# Antibody contacts along a strand of cytidine deaminase

One lysine stands out at this site on a bacterial cytidine deaminase: the starting antibody Fv pairs with its backbone, while also meeting it with leucine side chains and a glutamate. All structures and binding outcomes here come from computation, and none has been measured.

Target: MKENLEKIIENSYSPYSEFKTSSIVKMKNGQEFIGVNVENASFKNGLCAEQVAIAAAVAEGYSKPDFEELHVYGISNSFTYPCFLCRQLLLEFFDLEKFVFIYKENGQVKKLKVSDLCPYPFDLEEVKND

Starting Fv: VH: EVQLQQSGGELAKPGASVKMSCKSSGYTFTDHYMHWAKQAAGAGLEWIGYITPESGITAYNAAFKGKATLAADKSSSTAYMAAAALTSEDSAVYYCARETERGYQYWGQGTTLTVSS VL: DVLMTQAPLTLPVSLGDQASISCRSSQAVLDSDGNTYLEWYLQKPGQSPALLIYKVSNRLSGVPDRFSGSGSGTDFTLKISRVEAEDLGVYYCFQNLLLPLTFGGGTKLEIK

The two are predicted to dock like this:
Amino acid sequence: MKENLEKIIENSYSPYSEFKTSSIVKMKNGQEFIGVNVENASFKNGLCAEQVAIAAAVAEGYSKPDFEELHVYGISNSFTYPCFLCRQLLLEFFDLEKFVFIYKENGQVKKLKVSDLCPYPFDLEEVKND
Amino acid sequence: EVQLQQSGGELAKPGASVKMSCKSSGYTFTDHYMHWAKQAAGAGLEWIGYITPESGITAYNAAFKGKATLAADKSSSTAYMAAAALTSEDSAVYYCARETERGYQYWGQGTTLTVSS
Amino acid sequence: DVLMTQAPLTLPVSLGDQASISCRSSQAVLDSDGNTYLEWYLQKPGQSPALLIYKVSNRLSGVPDRFSGSGSGTDFTLKISRVEAEDLGVYYCFQNLLLPLTFGGGTKLEIK
Repeated sequence: MKENLEKIIENSYSPYSEFKTSSIVKMKNGQEFIGVNVENASFKNGLCAEQVAIAAAVAEGYSKPDFEELHVYGISNSFTYPCFLCRQLLLEFFDLEKFVFIYKENGQVKKLKVSDLCPYPFDLEEVKND
Repeated sequence: EVQLQQSGGELAKPGASVKMSCKSSGYTFTDHYMHWAKQAAGAGLEWIGYITPESGITAYNAAFKGKATLAADKSSSTAYMAAAALTSEDSAVYYCARETERGYQYWGQGTTLTVSS
Repeated sequence: DVLMTQAPLTLPVSLGDQASISCRSSQAVLDSDGNTYLEWYLQKPGQSPALLIYKVSNRLSGVPDRFSGSGSGTDFTLKISRVEAEDLGVYYCFQNLLLPLTFGGGTKLEIK
């Protein structure tokens, strides 16, 4: 997995921060979708690697409950956690018990659950049924 | 009422292979990840890896990569661990454990593997 | 790999005593929100391990309040305020964050 994340990260468009990230989503059927960060001069318009990977899967017709694992890599001496917007996408498409793997440049890997990243989930099913 | 029922003890010769089972009941087998751990006699616990029962995705501790193989059968709600090229160092009790949001709350009773030297 | 070091290896006690078990990790096992993924397990003689405490200090439902977990950074402690016979066995700390997931070497709580 890390080798694949390292290959695709070279395609990161990060001229403003010079901070490269890559992501792979694994589907329950074994399909994988990739993403890299795509920066913009206004950082508000940038796309996270996780967003790109999840959007690619949705574009192929996948939805909840099809998502199994998220893998995230950043070229850094520290772990690159999903941002707030990406955590909201995780809640939309992943069940709470699914694993998120965060890879550090030195080869260390953190395993978290979606519930660990999102301790106060917004439950759309409760809102829709109210 | 969640139960993990492991297969009976195994006696094997060096170089052989073994396959042990962990049958789940009292919950939906595909909703939770299954982990495996090894406990050699007089030693502590060692994490082997996990399997996602619905999709068959696995991850292994590097120490067990090539030694252990994890599998799941959705139709029988059973997880499996196979070990190959056995040596006396593979003699241990092997546990399956179901992950919850709070850790390994449910454990099988263990399967004892004895590899004759 | 994160090395989990427990002390002491054997802890002889009298019933009713306070017991204290230490666990040190070779590096921090925390996420960006400050959660520390440190768990404690008890393995009673002839039984499977049983989860006592998750995320440093949270007791699993049904675990007596005489068990308390504490610590931060790389140093963690499990305390038993008044040891009972059912508390005897081997205690393991476990880090559930950094791959490979790793157990401490264990601390055997036994009668003096």

Antibody residues carry HC or LC for heavy or light chain, numbered sequentially along each; unprefixed residues belong to the target. The lysine is K111, in the strand spanning Q108 to K113. CDR-L3 lies along that strand, CDR-L1 reaches Y81 and R87, and CDR-H2 covers K28 and E68. Each design is built on and compared with the baseline, the best design so far, which is initially the starting Fv.

## 1. LC S32L/K55R

With LC S32L/K55R, predicted affinity decreases sharply. In the baseline, LC S32 rests against Y81 and hydrogen-bonds to helical R87, while LC K55 forms a salt bridge with D116. Leucine cannot make that hydrogen bond, and arginine keeps the charge but changes its reach. The variant has no reliable modelled pose, so these explanations are inferences.

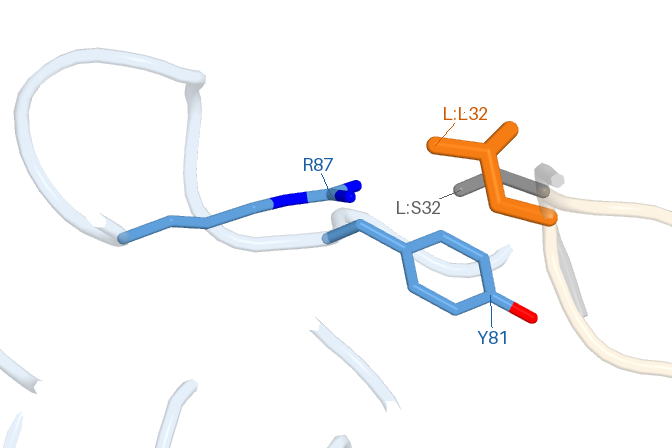
LC S32L near target Y81 and R87, with the old side chain gray, the new one orange and target residues blue. In every panel, a dashed line is a polar contact in that particular model; the description keeps to bonds found in a majority of the models.

## 2. LC D33Y/L99N

Computed binding goes far down for LC D33Y/L99N. Tyrosine removes the charge that LC D33 pairs with R87. LC L99 lies against F101, V109 and K111 and bonds backbone to backbone with V109; asparagine could keep that bond but probably suits the nonpolar surroundings poorly. No dependable pose emerges to separate these effects.

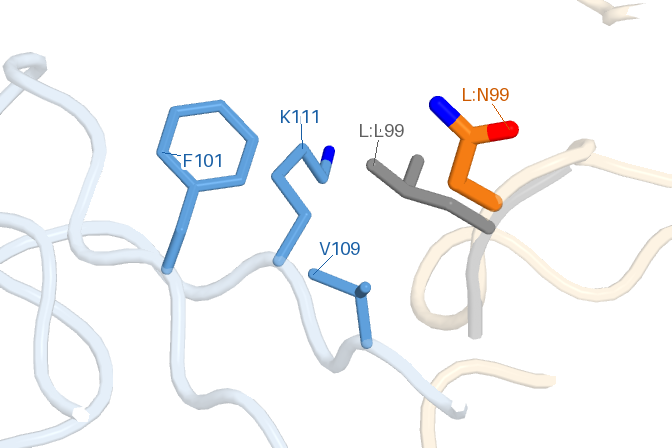
LC L99N laid onto the baseline pose, beside target F101, V109 and K111.

## 3. LC D31W/L97Y

LC D31W/L97Y brings a large decrease in predicted affinity. LC D31 touches Y81, and LC L97 fits against K110 and L112 while pairing with the K111 backbone. Bulky rings at both positions may crowd the strand, though the variant's placement is uncertain.

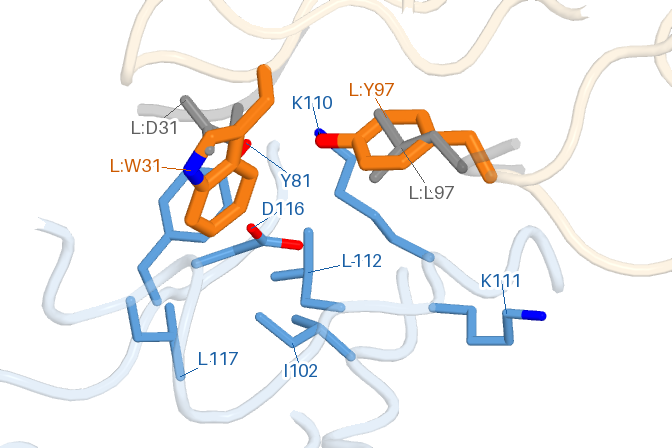
LC L97Y and LC D31W with target Y81, K110, K111 and L112.

## 4. HC Y50N/S55Y

For HC Y50N/S55Y, computed binding goes down steeply. HC Y50 hydrogen-bonds to E69 and lays its ring against F99 and F101, a combination asparagine is probably too short to supply. HC S55 nestles by K28 and hydrogen-bonds to E68, where tyrosine may not fit. The resulting complex is too uncertain to confirm either idea.

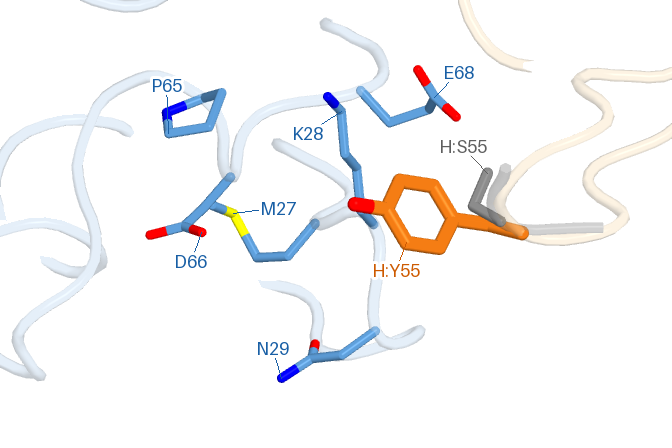
HC S55Y overlaid on the baseline pose, near target K28 and E68.

## 5. HC S55D/LC L101F

Predicted affinity decreases greatly with HC S55D/LC L101F. Aspartate replaces the hydroxyl that bonds to E68 with a like charge, which may repel it despite nearby K28. LC L101 only grazes K111, and a rigid ring could be awkward there. No trustworthy pose is available to check.

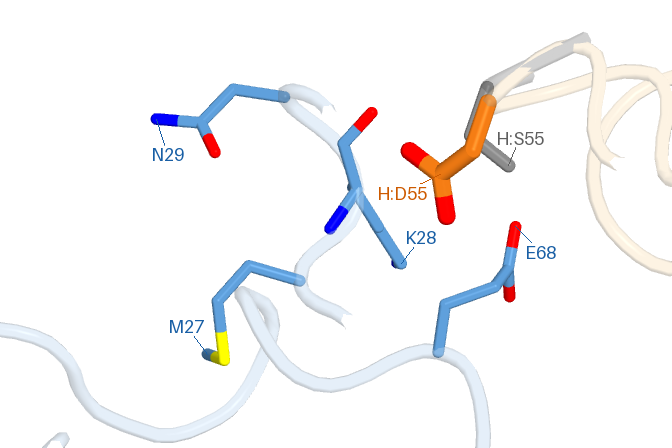
HC S55D placed on the baseline pose, with target K28 and E68.

## 6. LC S32L/Y37G

LC S32L/Y37G sends computed binding far down, leaving the binding mode unresolved. The hydroxyl facing R87 is again removed, and glycine deletes the ring that LC Y37 sets against L112 and D116. Both designs containing LC S32L fare badly, but neither tests it alone.

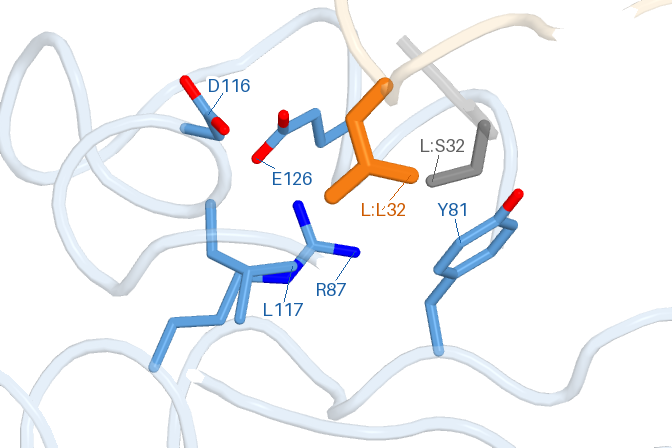
LC S32L among target Y81, R87 and D116.

## 7. HC Y33D/I57Y

A large decrease in predicted affinity follows HC Y33D/I57Y. HC Y33 hydrogen-bonds to the side chain and backbone of E68 and contacts K98 and F99. Aspartate gives up the ring and brings negative charge toward E68. Tyrosine may also overfill the space HC I57 occupies against K26 and E68, although the variant cannot be placed with confidence.

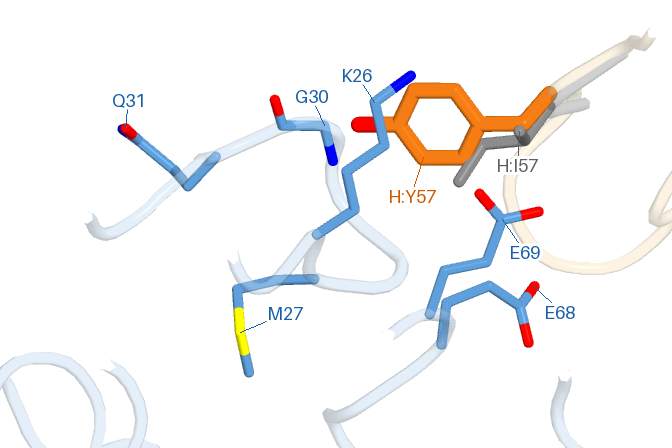
HC I57Y superimposed on the baseline pose, near target K26, E68 and E69.

## 8. LC K55R/L97D

Computed binding goes down heavily with LC K55R/L97D, and no convincing pose remains. Aspartate might seem a match for the strand's lysines, but LC L97 offers nonpolar surface to K110 and L112, and burying a charge there is probably costly. Whether arginine preserves the D116 salt bridge is unknown.

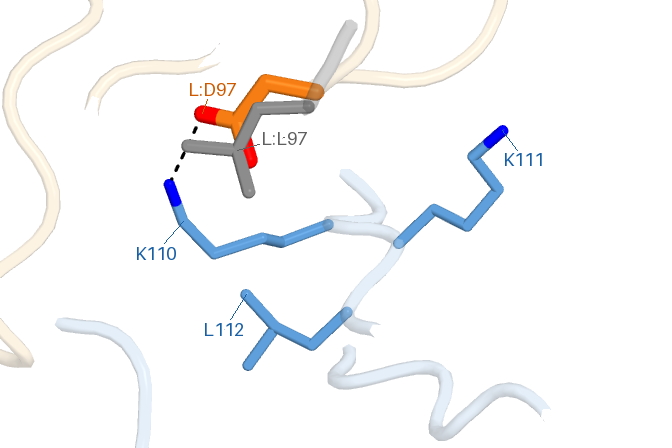
LC L97D beside target K110, K111 and L112.

## 9. LC L97S/L98A

With LC L97S/L98A, predicted affinity decreases by a wide margin. In the baseline these leucines flank K110, with LC L97 also reaching L112 and LC L98 reaching F79. Shrinking both likely strips away nonpolar contact that supports the backbone pairing, though the modelled arrangement is unreliable.

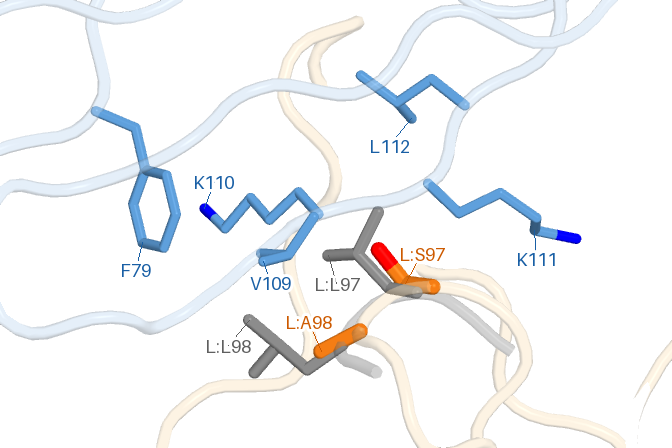
LC L97S/L98A laid onto the baseline pose, with target F79, K110, K111 and L112.

## 10. LC D31W/L98I

LC D31W/L98I also takes computed binding far down, without a settled pose. Isoleucine keeps the size of LC L98 but branches nearer the backbone, which could alter its fit against F79 and K110. Tryptophan beside Y81, shared with design 3, could equally explain the loss.

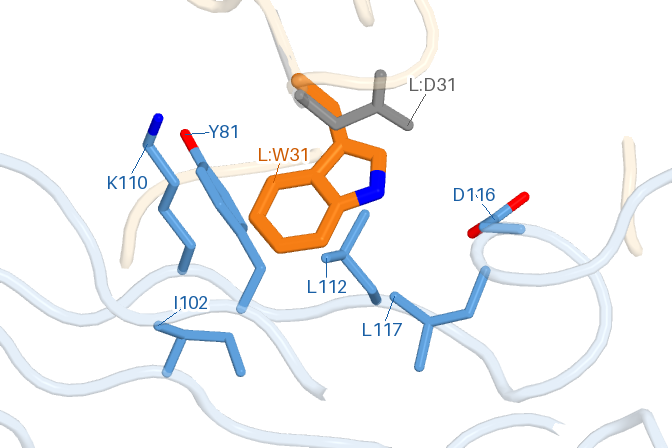
LC D31W with target Y81, K110 and L112.

## 11. HC S55W/I57K

Predicted affinity decreases severely for HC S55W/I57K. Tryptophan removes the small hydroxyl that bonds to E68, as tyrosine and aspartate did. Lysine at HC 57 could attract E68 but would also approach K26. With the pose in doubt, crowding and repulsion are both possible.

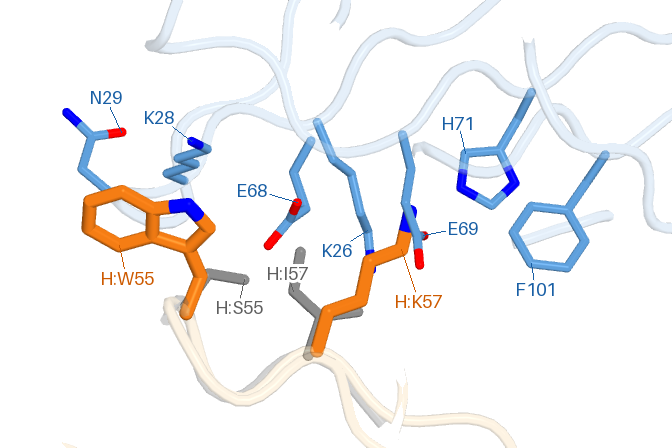
HC S55W/I57K overlaid on the baseline pose, near target K26, K28, E68 and E69.

## 12. HC I57T/LC N35L

For HC I57T/LC N35L, computed binding goes down drastically and no firm pose is found. Threonine keeps isoleucine's branching but offers K26 and E68 less nonpolar surface. LC N35 has no persistent target contact, so any effect there may act through the shape of CDR-L1.

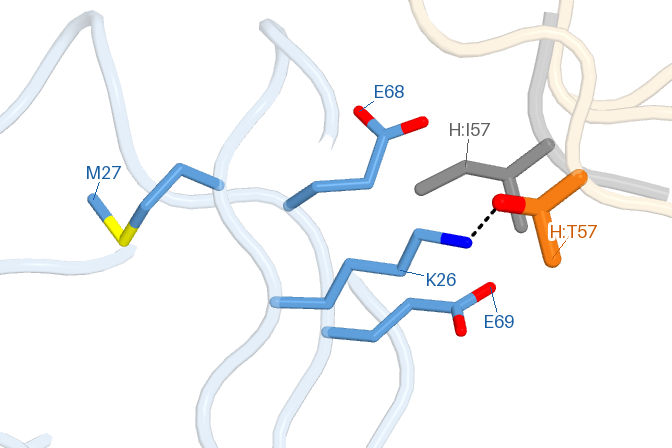
HC I57T beside target K26, E68 and E69.

## 13. LC L99M/L101M

Predicted affinity increases with LC L99M/L101M. LC M99 retains the leucine's contacts with F101, V109 and K111, including the backbone bond to V109. LC M101 now lies against K111, which the leucine only brushed. Flexible, nonpolar methionine may follow this surface better than the asparagine tried at LC 99 or the phenylalanine at LC 101, though neither mutation is isolated. Both are carried into the new baseline.

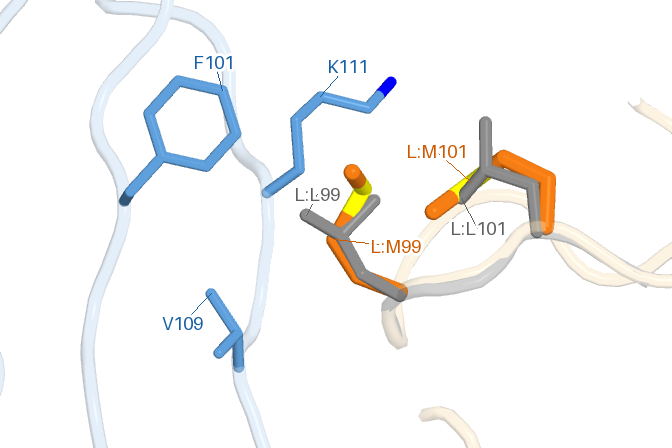
LC L99M/L101M with target F101, V109 and K111.

## 14. HC T52I/LC L97D

Against that baseline, HC T52I/LC L97D drives computed binding far down. HC T52 sits against E68, where isoleucine adds bulk. Aspartate again replaces the leucine facing K110 and L112 and could account for the loss itself, but there is no credible pose to show it.

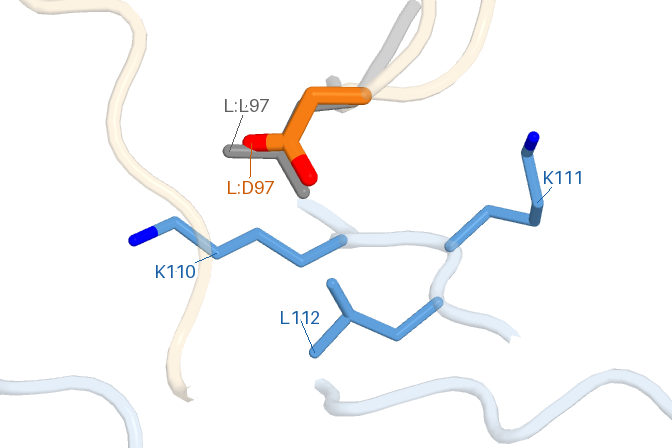
LC L97D placed on the baseline pose, beside target K110, K111 and L112.

## 15. HC T52P/LC L30R

HC T52P/LC L30R gives a large increase in predicted affinity. HC P52 touches E68 as threonine did, LC R30 keeps the backbone hydrogen bond to K110, and HC I57 gains contact with K28. Proline may steady CDR-H2 in a way isoleucine would not, but the contacts do not explain a gain this large or show which mutation supplies it. Both are kept.

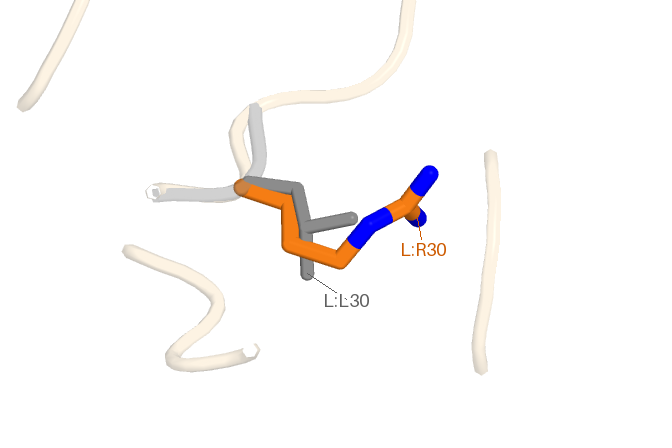
LC L30R, with no target residue close enough to be drawn.

## The resulting Fv

Design 15 is the best overall, combining HC T52P with LC L30R/L99M/L101M. Its predicted affinity is far above that of the starting Fv, and its interface is modelled with confidence.

Final Fv: VH: EVQLQQSGGELAKPGASVKMSCKSSGYTFTDHYMHWAKQAAGAGLEWIGYIPPESGITAYNAAFKGKATLAADKSSSTAYMAAAALTSEDSAVYYCARETERGYQYWGQGTTLTVSS VL: DVLMTQAPLTLPVSLGDQASISCRSSQAVRDSDGNTYLEWYLQKPGQSPALLIYKVSNRLSGVPDRFSGSGSGTDFTLKISRVEAEDLGVYYCFQNLLMPMTFGGGTKLEIK

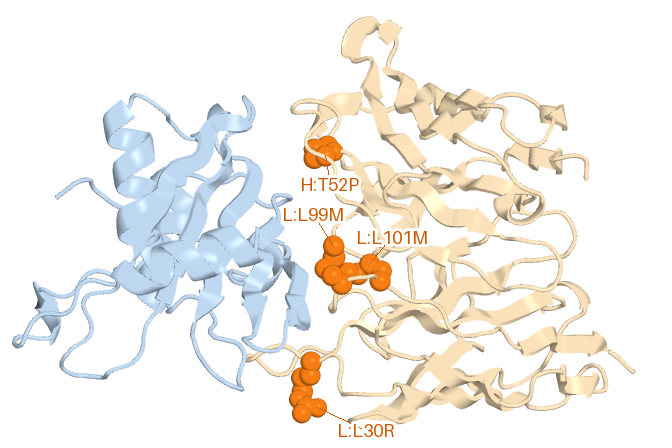
The whole final complex, with the target pale blue, the Fv pale orange and side chains that differ from the start as orange spheres.

## What this target wants

The predictions favor backbone pairing with V109 and K111, supported by nonpolar side chains: leucines at LC 97 and 98, and methionines at LC 99 and 101. HC E99 supplies negative charge for K111 and K113, and LC N96 hydrogen-bonds to K111.

Around that strand, the favored design keeps complementary charges: LC D33 for R87, LC K55 for D116 and HC E54 for K28. Tyrosines at HC 33 and 50 both hydrogen-bond to the target's glutamates and cover F99, while LC Y37 covers L112. Small hydroxyls at HC 55 and LC 32 serve E68 and R87, and HC I57 provides nonpolar contact near K26. HC P52 and LC R30 are favored as a pair.

The predictions argue against bulky rings at HC 55, HC 57 or LC 31, acids close to E68, and small, polar or aromatic replacements for LC L97. Every mutation was tested with a partner, so these cautions apply most firmly to the combinations tried.